# Mutating an antibody Fv against an AraC/XylS-type helix-turn-helix protein

The target is an HTH araC/xylS-type domain-containing protein from Actinomycetes.

Target sequence: MGHLPARRPAALDRLAERAGLSSRSLARRFTEQLGTSPGKWLLRQRLDAARVMLEQTDLPVETIATRVGLTSAVNLRRRFRAYLGTTPGAYRRTFGQP

Starting heavy (HC) and light (LC) chains, each numbered sequentially: VH: QVQLQESGPGLVAPSQSLSITCTVSGFSLTRYAVNWVRQPPGKGLEWLGMIQRRGTTSYNSALKSRLSISKDNSKSQVFLKMNSLHTDDTARYYCARSDDTGFDYWGQGTTLTVSS VL: DIVLTQSPASLSASVGETVTITCRASGNKEIEVAWYQQKQGKSPQLLVYYTDKLADGVPSRFSGSGSGTQYSLKINSLQPEDFGSYYCQHASGSQWTFGGGTKLEIK

Predicted complex (target, then binder):
């Protein structure tokens, strides 16, 4: 099972469908095998992709949010702060490559 | 002691080109973006464009064909060029620093008059 | 491109009053908004970023709010130094568009 595309909310439903599982069965397998829910796992993948884009590009935060499958810069900022304890702008300033 | 200072020609004839330099100190152009904003006399603020820390540029869609922004990181300078000037381009021109939150430091601005 | 429609264009108020300036964004997507104050003859100064966060040194009588397409700057207990022009800005995209401005004058 590879990494899902970070851009699409429906990616988990497609994964369950391809595996022949209900959404509840997929959630149970994620918990048993990975110690997290599929939703939490997908959110983490999206935030990790955003972090890499902040480090390696000049893309606007709004564009990054859309590309990783979050709804807005506002949503990305809220989720990113919960995940890393800082804002996307502050993160880029500290860890962004010149 | 973050500072930005604009330097430009003051007076330019129509159809000519404008070149303005923003000299910055107290921060690195490799860590912050710099924006250009103008304000015609008695009117509001108009964003012109920006150059980001890695050199990527963005421009006001309405003015994009006439604008060029570049920088020299080692000299701490950002350059604005605007071609094909009209009398409507008469304004005070500012440079301002940003980092994703807003424009937190501004230069004092330099006045450009476009007159025959 | 997002268009910001700022209202009112001008406003007269007395010291001690509470005023609200609004900024409406075109489109349907939630954005981040910044607010600036410009006193006559001076450069703009950042007041609010991320829609509702005060910049360093800005008095707590200022507050920003909003979601969706509607954003506001509120000034409680207006002081003499608050008179001037105010601008909202789309501060999260590739076009950093300003609103048309609101001139706040002493009544």

Everything said here about structure and binding comes from computational prediction, not measurement.

## HC Q52Y + R54A + T56H

The interaction made by HC Q52Y + R54A + T56H is predicted to lose much strength against the parent, here the starting design. In the parent's CDR-H2, HC Gln52, Arg54 and Thr56 all hydrogen-bond to target Asp58, and HC Arg54 also bonds to the backbone of target Gln56, Gln97 and Pro98. The candidate has no reliable pose, plausibly because this network is disrupted. As after any loss, the parent stays.

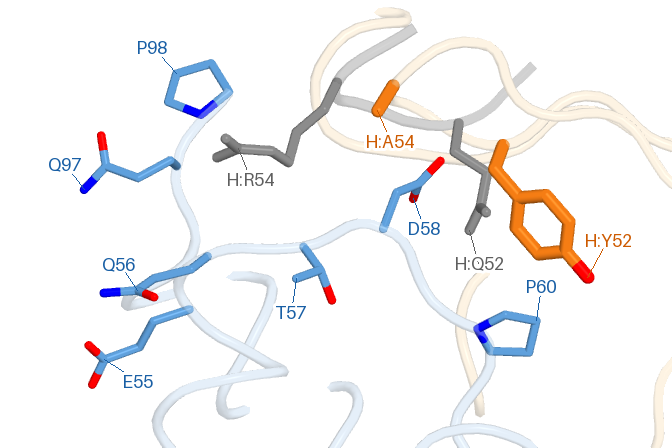
HC R54A and Q52Y near target Gln56, Asp58 and Pro98, with old side chains gray, new ones orange and target residues blue. Here and below, any dashes link polar atoms that lie close in one sampled model; the discussion ignores those that don't recur across predictions.

## HC T56Y + LC K29Q

Against the target, HC T56Y + LC K29Q is predicted to perform far worse than the parent. HC Thr56 packs against target Asp58 and hydrogen-bonds to it, whereas LC Lys29 in CDR-L1 only grazes the target. The new pose is uncertain. An oversized tyrosine is the likelier cause, though neither mutation is tested alone.

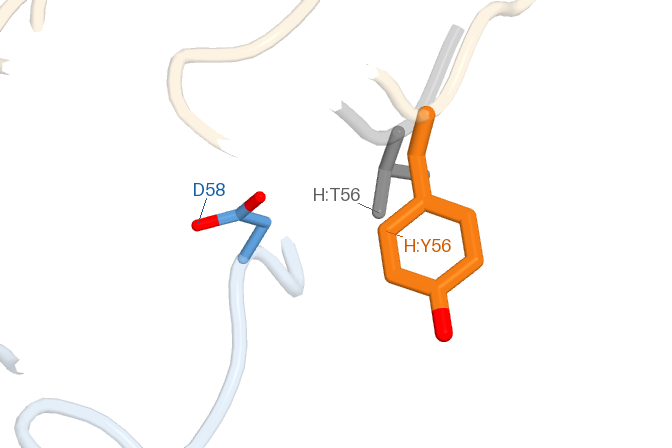
HC T56Y beside target Asp58.

## HC R53S + D99Q

For HC R53S + D99Q, the modelled interface binds far worse. The parent's HC Arg53 hydrogen-bonds to the backbone of target Leu54, Thr57 and Gln97, while HC Asp99 in CDR-H3 forms a salt bridge with target Arg93. Serine lacks arginine's reach and glutamine lacks aspartate's charge, which may explain why no dependable pose emerges.

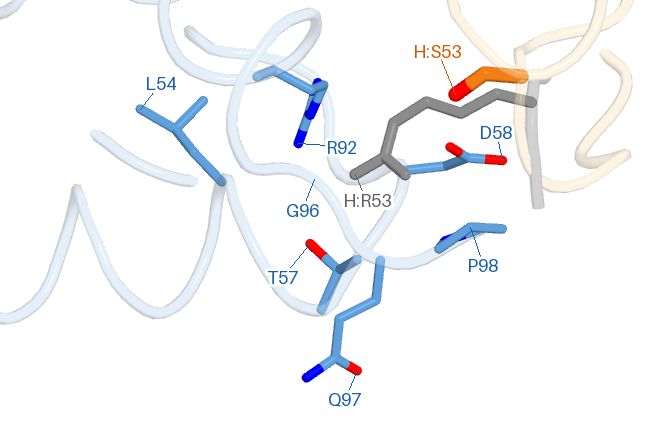
HC R53S near target Leu54, Thr57, Arg92 and Gln97.

## HC R31F + Y32N + LC K29Y

HC R31F + Y32N + LC K29Y is predicted to weaken the interaction greatly. In CDR-H1, HC Arg31 hydrogen-bonds to the backbone of target Arg93, and HC Tyr32 lies against that residue. The candidate gives up both the donor and that ring, changes the peripheral LC Lys29, and cannot be placed with confidence.

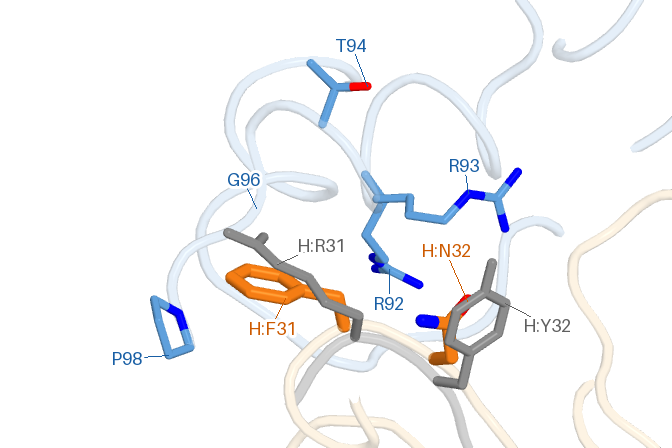
HC R31F and Y32N around target Arg93.

## HC Q52R + G55R

HC Q52R + G55R is predicted to perform better than the parent. HC Arg52 keeps glutamine's packing against target Asp58 but loses its hydrogen bond. HC Arg55 only brushes Asp58, without glycine's backbone bond. These contacts do not explain the gain, although extra positive charge near an aspartate may help. This candidate becomes the parent.

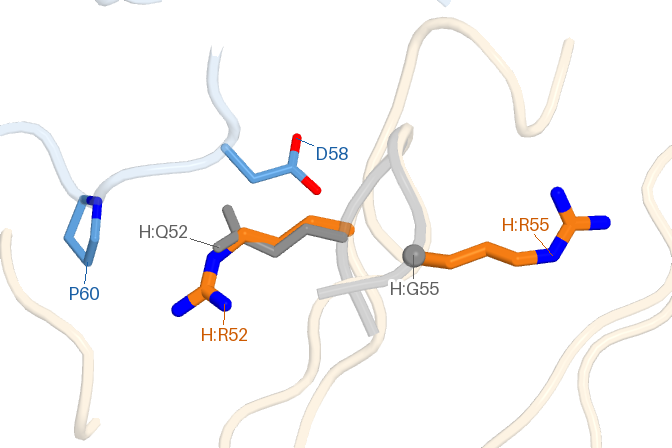
HC Q52R and G55R near target Asp58 and Pro60.

## HC R31G + D99E

With HC R31G + D99E, the interface is expected to bind worse. HC Glu99 preserves the salt bridge to target Arg93, but HC Gly31 loses the bond to that residue's backbone. Elsewhere, HC Arg53 releases target Leu54, and HC Asp100 loses the parent's salt bridge to target Arg92. Conserving one charge pair need not conserve its surroundings.

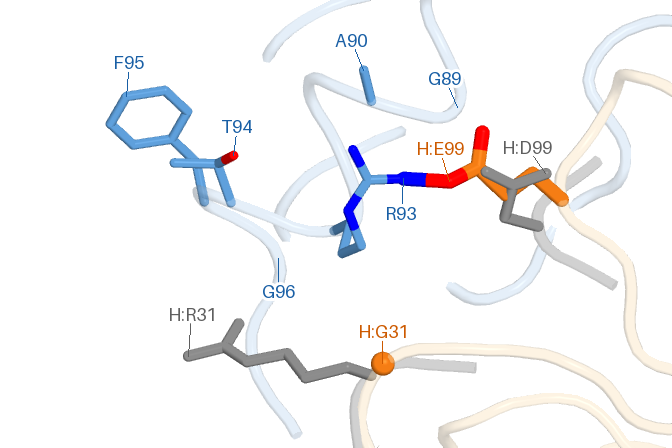
HC D99E and R31G around target Arg93.

## LC E32D + G93I

The interaction made by LC E32D + G93I loses predicted strength against the parent. The shorter LC Asp32 retains the salt bridge to target Arg77 and contact with target Val74, but no longer packs against Arg77. In CDR-L3, LC Ile93 rests on target Glu62, which glycine scarcely reached. A hydrophobic group may suit that carboxylate poorly. The heavy chain gains salt bridges, but HC Arg54 and Thr56 each lose a hydrogen bond.

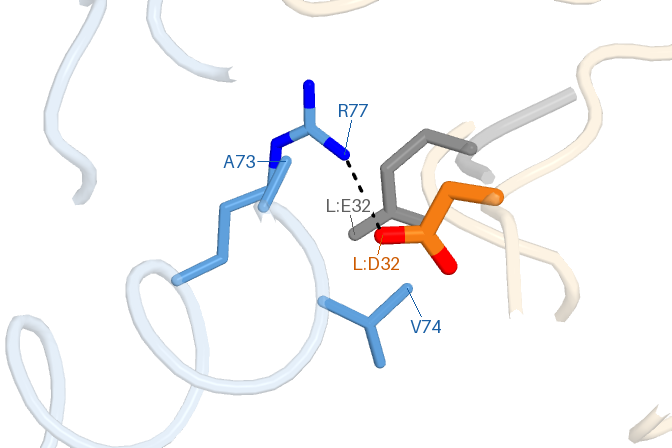
LC E32D beside target Val74 and Arg77.

## LC E30D + E32N

LC E30D + E32N is predicted to perform far worse than the parent. LC Asp30 still packs against target Val74 but loses glutamate's hydrogen bond to target Ser72. Neutral LC Asn32 gives up the salt bridge to target Arg77 and makes only glancing contact. Since aspartate keeps that bridge, charge seems to matter more than length here.

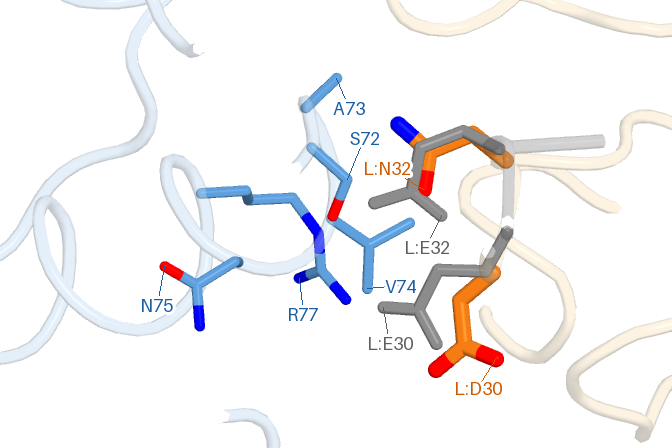
LC E32N and E30D near target Ser72, Val74 and Arg77.

## HC R52D + R55G

For HC R52D + R55G, the computed interface binds far worse. Both arginines beside target Asp58 disappear, and no convincing pose remains. Because HC Gly55 restores the starting residue, suspicion falls on HC Asp52, whose carboxylate would repel that of Asp58.

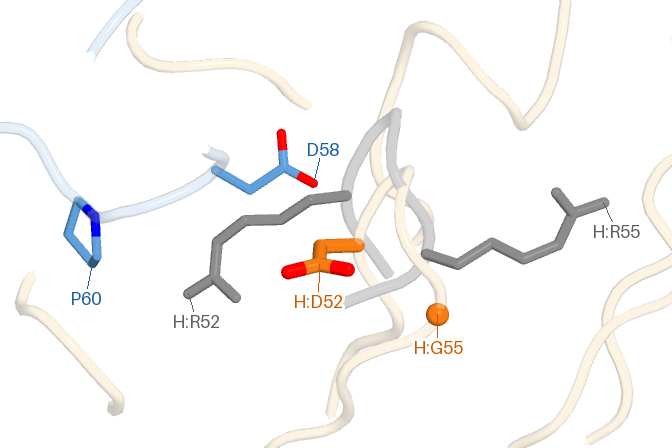
HC R52D and R55G near target Asp58 and Pro60.

## HC D99S + D100L

HC D99S + D100L is predicted to lose much of the parent's strength. HC Asp99 pairs with target Arg93, while HC Asp100 pairs with target Arg92 and packs against target Val61. Neither replacement can form a salt bridge, and the pose becomes unreliable. This basic patch appears to need acidic partners.

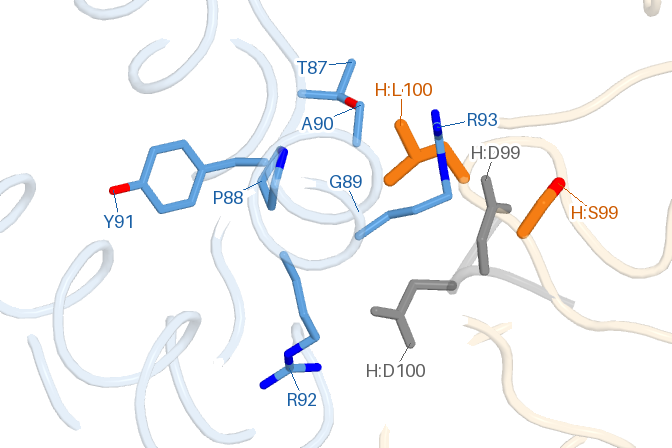
HC D100L and D99S, overlaid on the parent's pose, near target Arg92 and Arg93.

## HC R31Y + T56N

Against the target, HC R31Y + T56N is expected to do worse than the parent. HC Tyr31 hardly meets target Arg93, losing arginine's hydrogen bond. HC Asn56 keeps the packing and backbone bond to target Asp58, but not threonine's side-chain bond. New backbone hydrogen bonds involving HC Arg53 and Arg55 apparently fail to compensate.

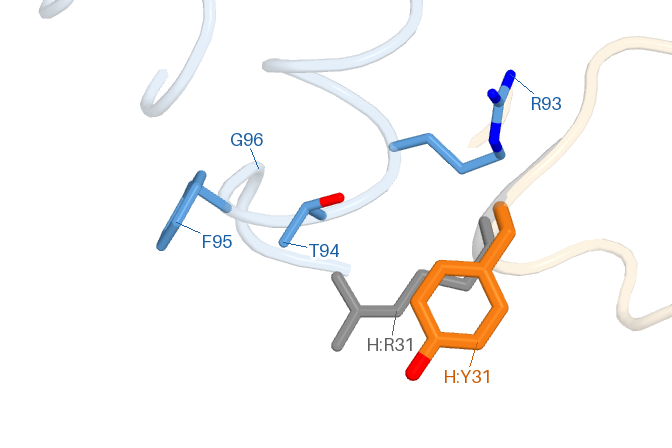
HC R31Y near target Arg93 and Thr94.

## LC E32F + G93M

The predicted interface of LC E32F + G93M binds far worse. Phenylalanine removes the charge that LC Glu32 offers target Arg77, and methionine adds hydrophobic bulk near target Pro60 and Glu62. No trustworthy pose results, consistent with a need for an acid at LC position 32.

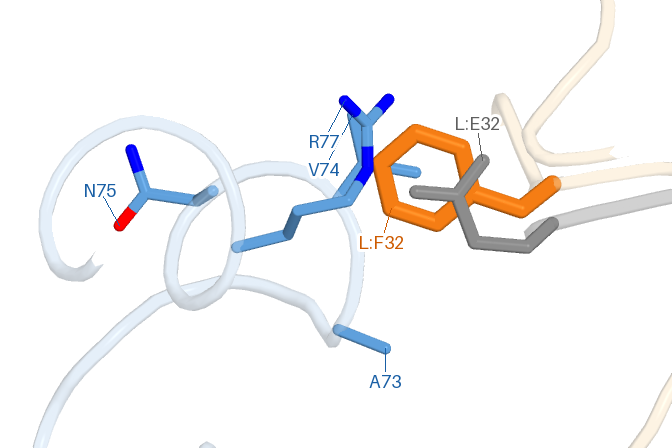
LC E32F, overlaid on the parent's pose, beside target Val74 and Arg77.

## HC R31D + LC E30Y

The interaction made by HC R31D + LC E30Y is predicted to fall far below the parent's in strength. HC Asp31 packs against target Arg93 instead of bonding to its backbone. LC Tyr30 loses the hydrogen bond to target Ser72 and most contact with target Val74. LC Tyr50 also loses a bond to target Thr87, so the light chain's hold may be loosening.

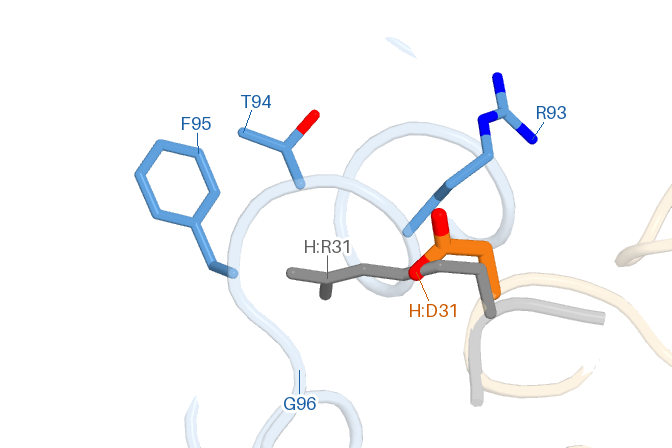
HC R31D near target Arg93 and Thr94.

## LC E30Y + H90R + S92L

LC E30Y + H90R + S92L is predicted to perform far worse than the parent. LC His90 and Ser92 both hydrogen-bond to target Glu62. Their replacements do not: LC Arg90 finds no stable partner despite its complementary charge, and LC Leu92 only skims Glu62. LC Tyr30 rests on target Ser72 without a hydrogen bond. Losing these polar contacts probably accounts for the decline.

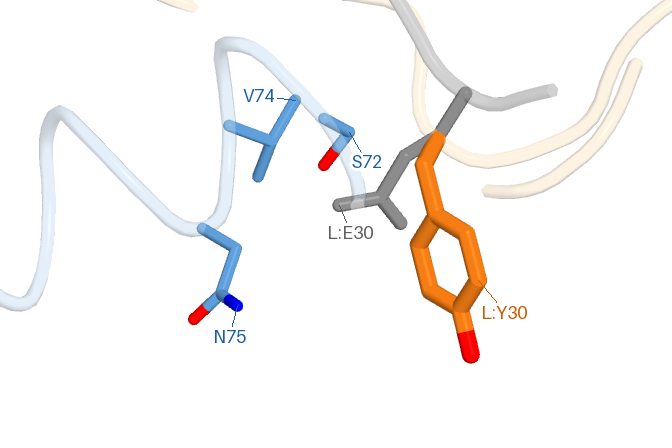
LC E30Y near target Ser72 and Val74.

## HC R31E + LC E32D

For HC R31E + LC E32D, the modelled interface binds better. HC Glu31 trades a backbone bond for packing against target Arg93, and LC Asp32 keeps the salt bridge to target Arg77. HC Asp100 now also pairs with Arg77, and HC Arg55 gains a backbone bond to target Asp58, while HC Arg53 and Arg54 shed some contacts.

An acid near Arg93 may be favorable, but HC R31D and LC E32D each appeared in a losing combination, so neither charge nor shortening can claim the credit. Both mutations pass into the new parent.

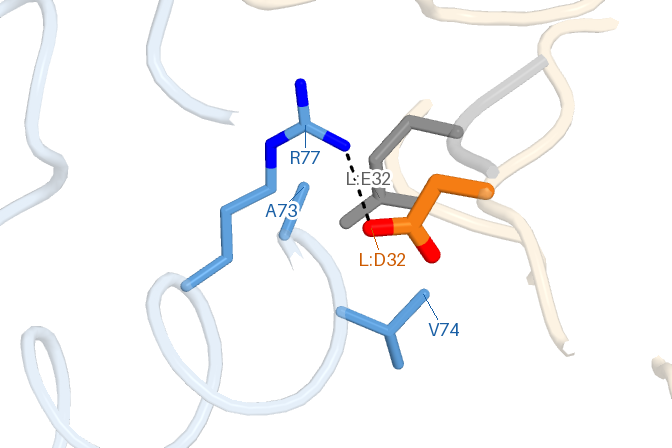
LC E32D beside target Ala73, Val74 and Arg77.

## HC D100G + LC G93A

HC D100G + LC G93A is predicted to weaken the interaction greatly. Glycine removes HC Asp100's salt bridge to target Arg77 and its packing against target Val61. Alanine could disturb the backbone bond that LC Gly93 now makes to target Glu62. With the pose uncertain, the lost charge is only the more obvious suspect.

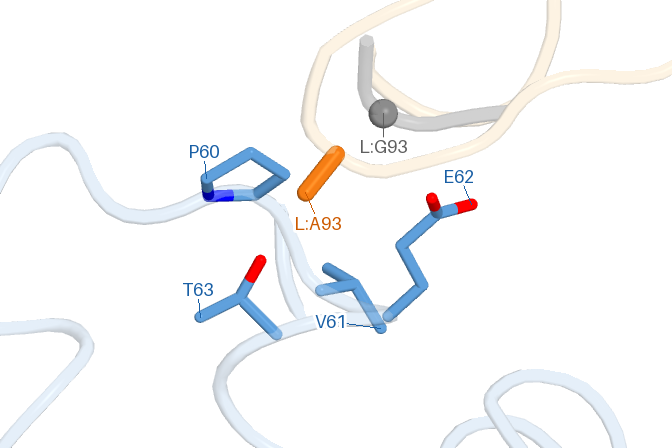
LC G93A, overlaid on the parent's pose, near target Pro60, Val61 and Glu62.

## HC T56K + LC K53Y

HC T56K + LC K53Y is expected to perform far worse than the parent. LC Lys53 in CDR-L2 has no persistent contact to lose, whereas HC Thr56 fits closely against target Asp58. The candidate has no well-defined pose, suggesting that lysine's charge cannot replace a compact hydroxyl side chain.

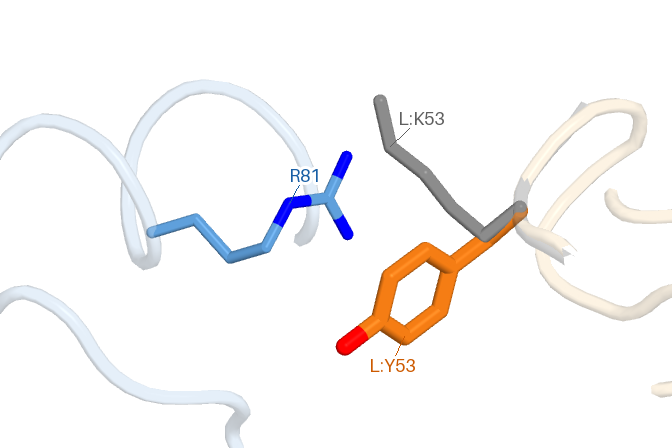
LC K53Y, overlaid on the parent's pose, near target Arg81.

## LC K53R + A91Q + G93E

With LC K53R + A91Q + G93E, the interface is predicted to bind better. LC Arg53 reaches target Arg81 and packs against it despite their like charges. LC Gln91 keeps alanine's backbone bond to target Arg77. LC Glu93 retains the backbone bond to target Glu62, packs against target Pro60 and hydrogen-bonds to the backbone of target Val61, which may outweigh repulsion from Glu62. HC Thr101 and LC Ser94 also gain contacts. All three mutations are kept, with their separate effects unresolved.

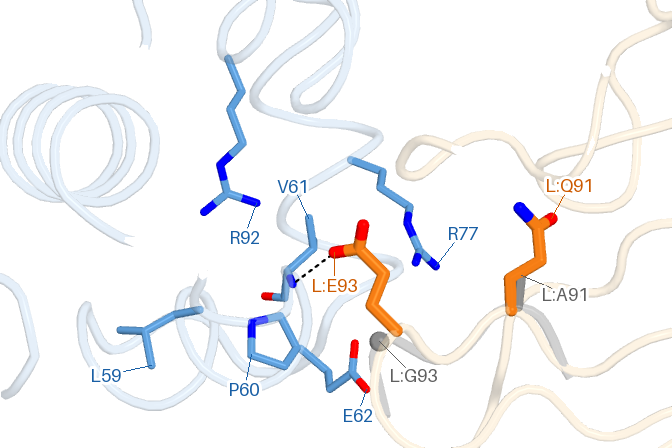
LC G93E and A91Q near target Pro60, Val61, Glu62 and Arg77.

## What the predictions favor

The best design combines HC R31E + Q52R + G55R with LC E32D + K53R + A91Q + G93E. Its interface is confidently modelled, and it is predicted to bind far better than the starting design.

Final sequences: VH: QVQLQESGPGLVAPSQSLSITCTVSGFSLTEYAVNWVRQPPGKGLEWLGMIRRRRTTSYNSALKSRLSISKDNSKSQVFLKMNSLHTDDTARYYCARSDDTGFDYWGQGTTLTVSS VL: DIVLTQSPASLSASVGETVTITCRASGNKEIDVAWYQQKQGKSPQLLVYYTDRLADGVPSRFSGSGSGTQYSLKINSLQPEDFGSYYCQHQSESQWTFGGGTKLEIK

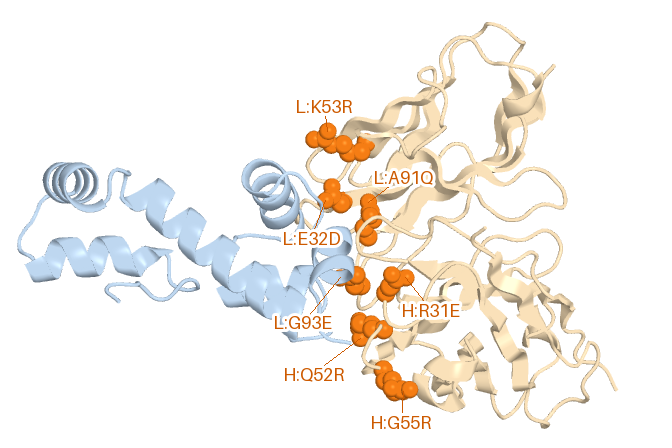
The final complex, with the target pale blue, the binder pale orange and side chains that differ from the start as orange spheres.

Around the target's Asp58 loop, the predictions favor arginines at HC positions 52 to 55 and a small hydroxyl at HC Thr56. The target's helical arginines call for acids: HC Asp99 for Arg93, and HC Asp100 and LC Asp32 for Arg77. HC Glu31 and Tyr32 flank target Arg93, while LC Glu30 covers target Val74. From target Pro60 to Glu62, the favored partners are the polar LC Ser92, Glu93 and Ser94.

The predictions, all from combined mutations, argue against neutralizing the CDR-H3 acids or LC position 32, placing an acid at HC position 52, enlarging HC Thr56, or putting hydrophobic side chains beside target Glu62. Like charges appear tolerable where the side chain also packs or hydrogen-bonds.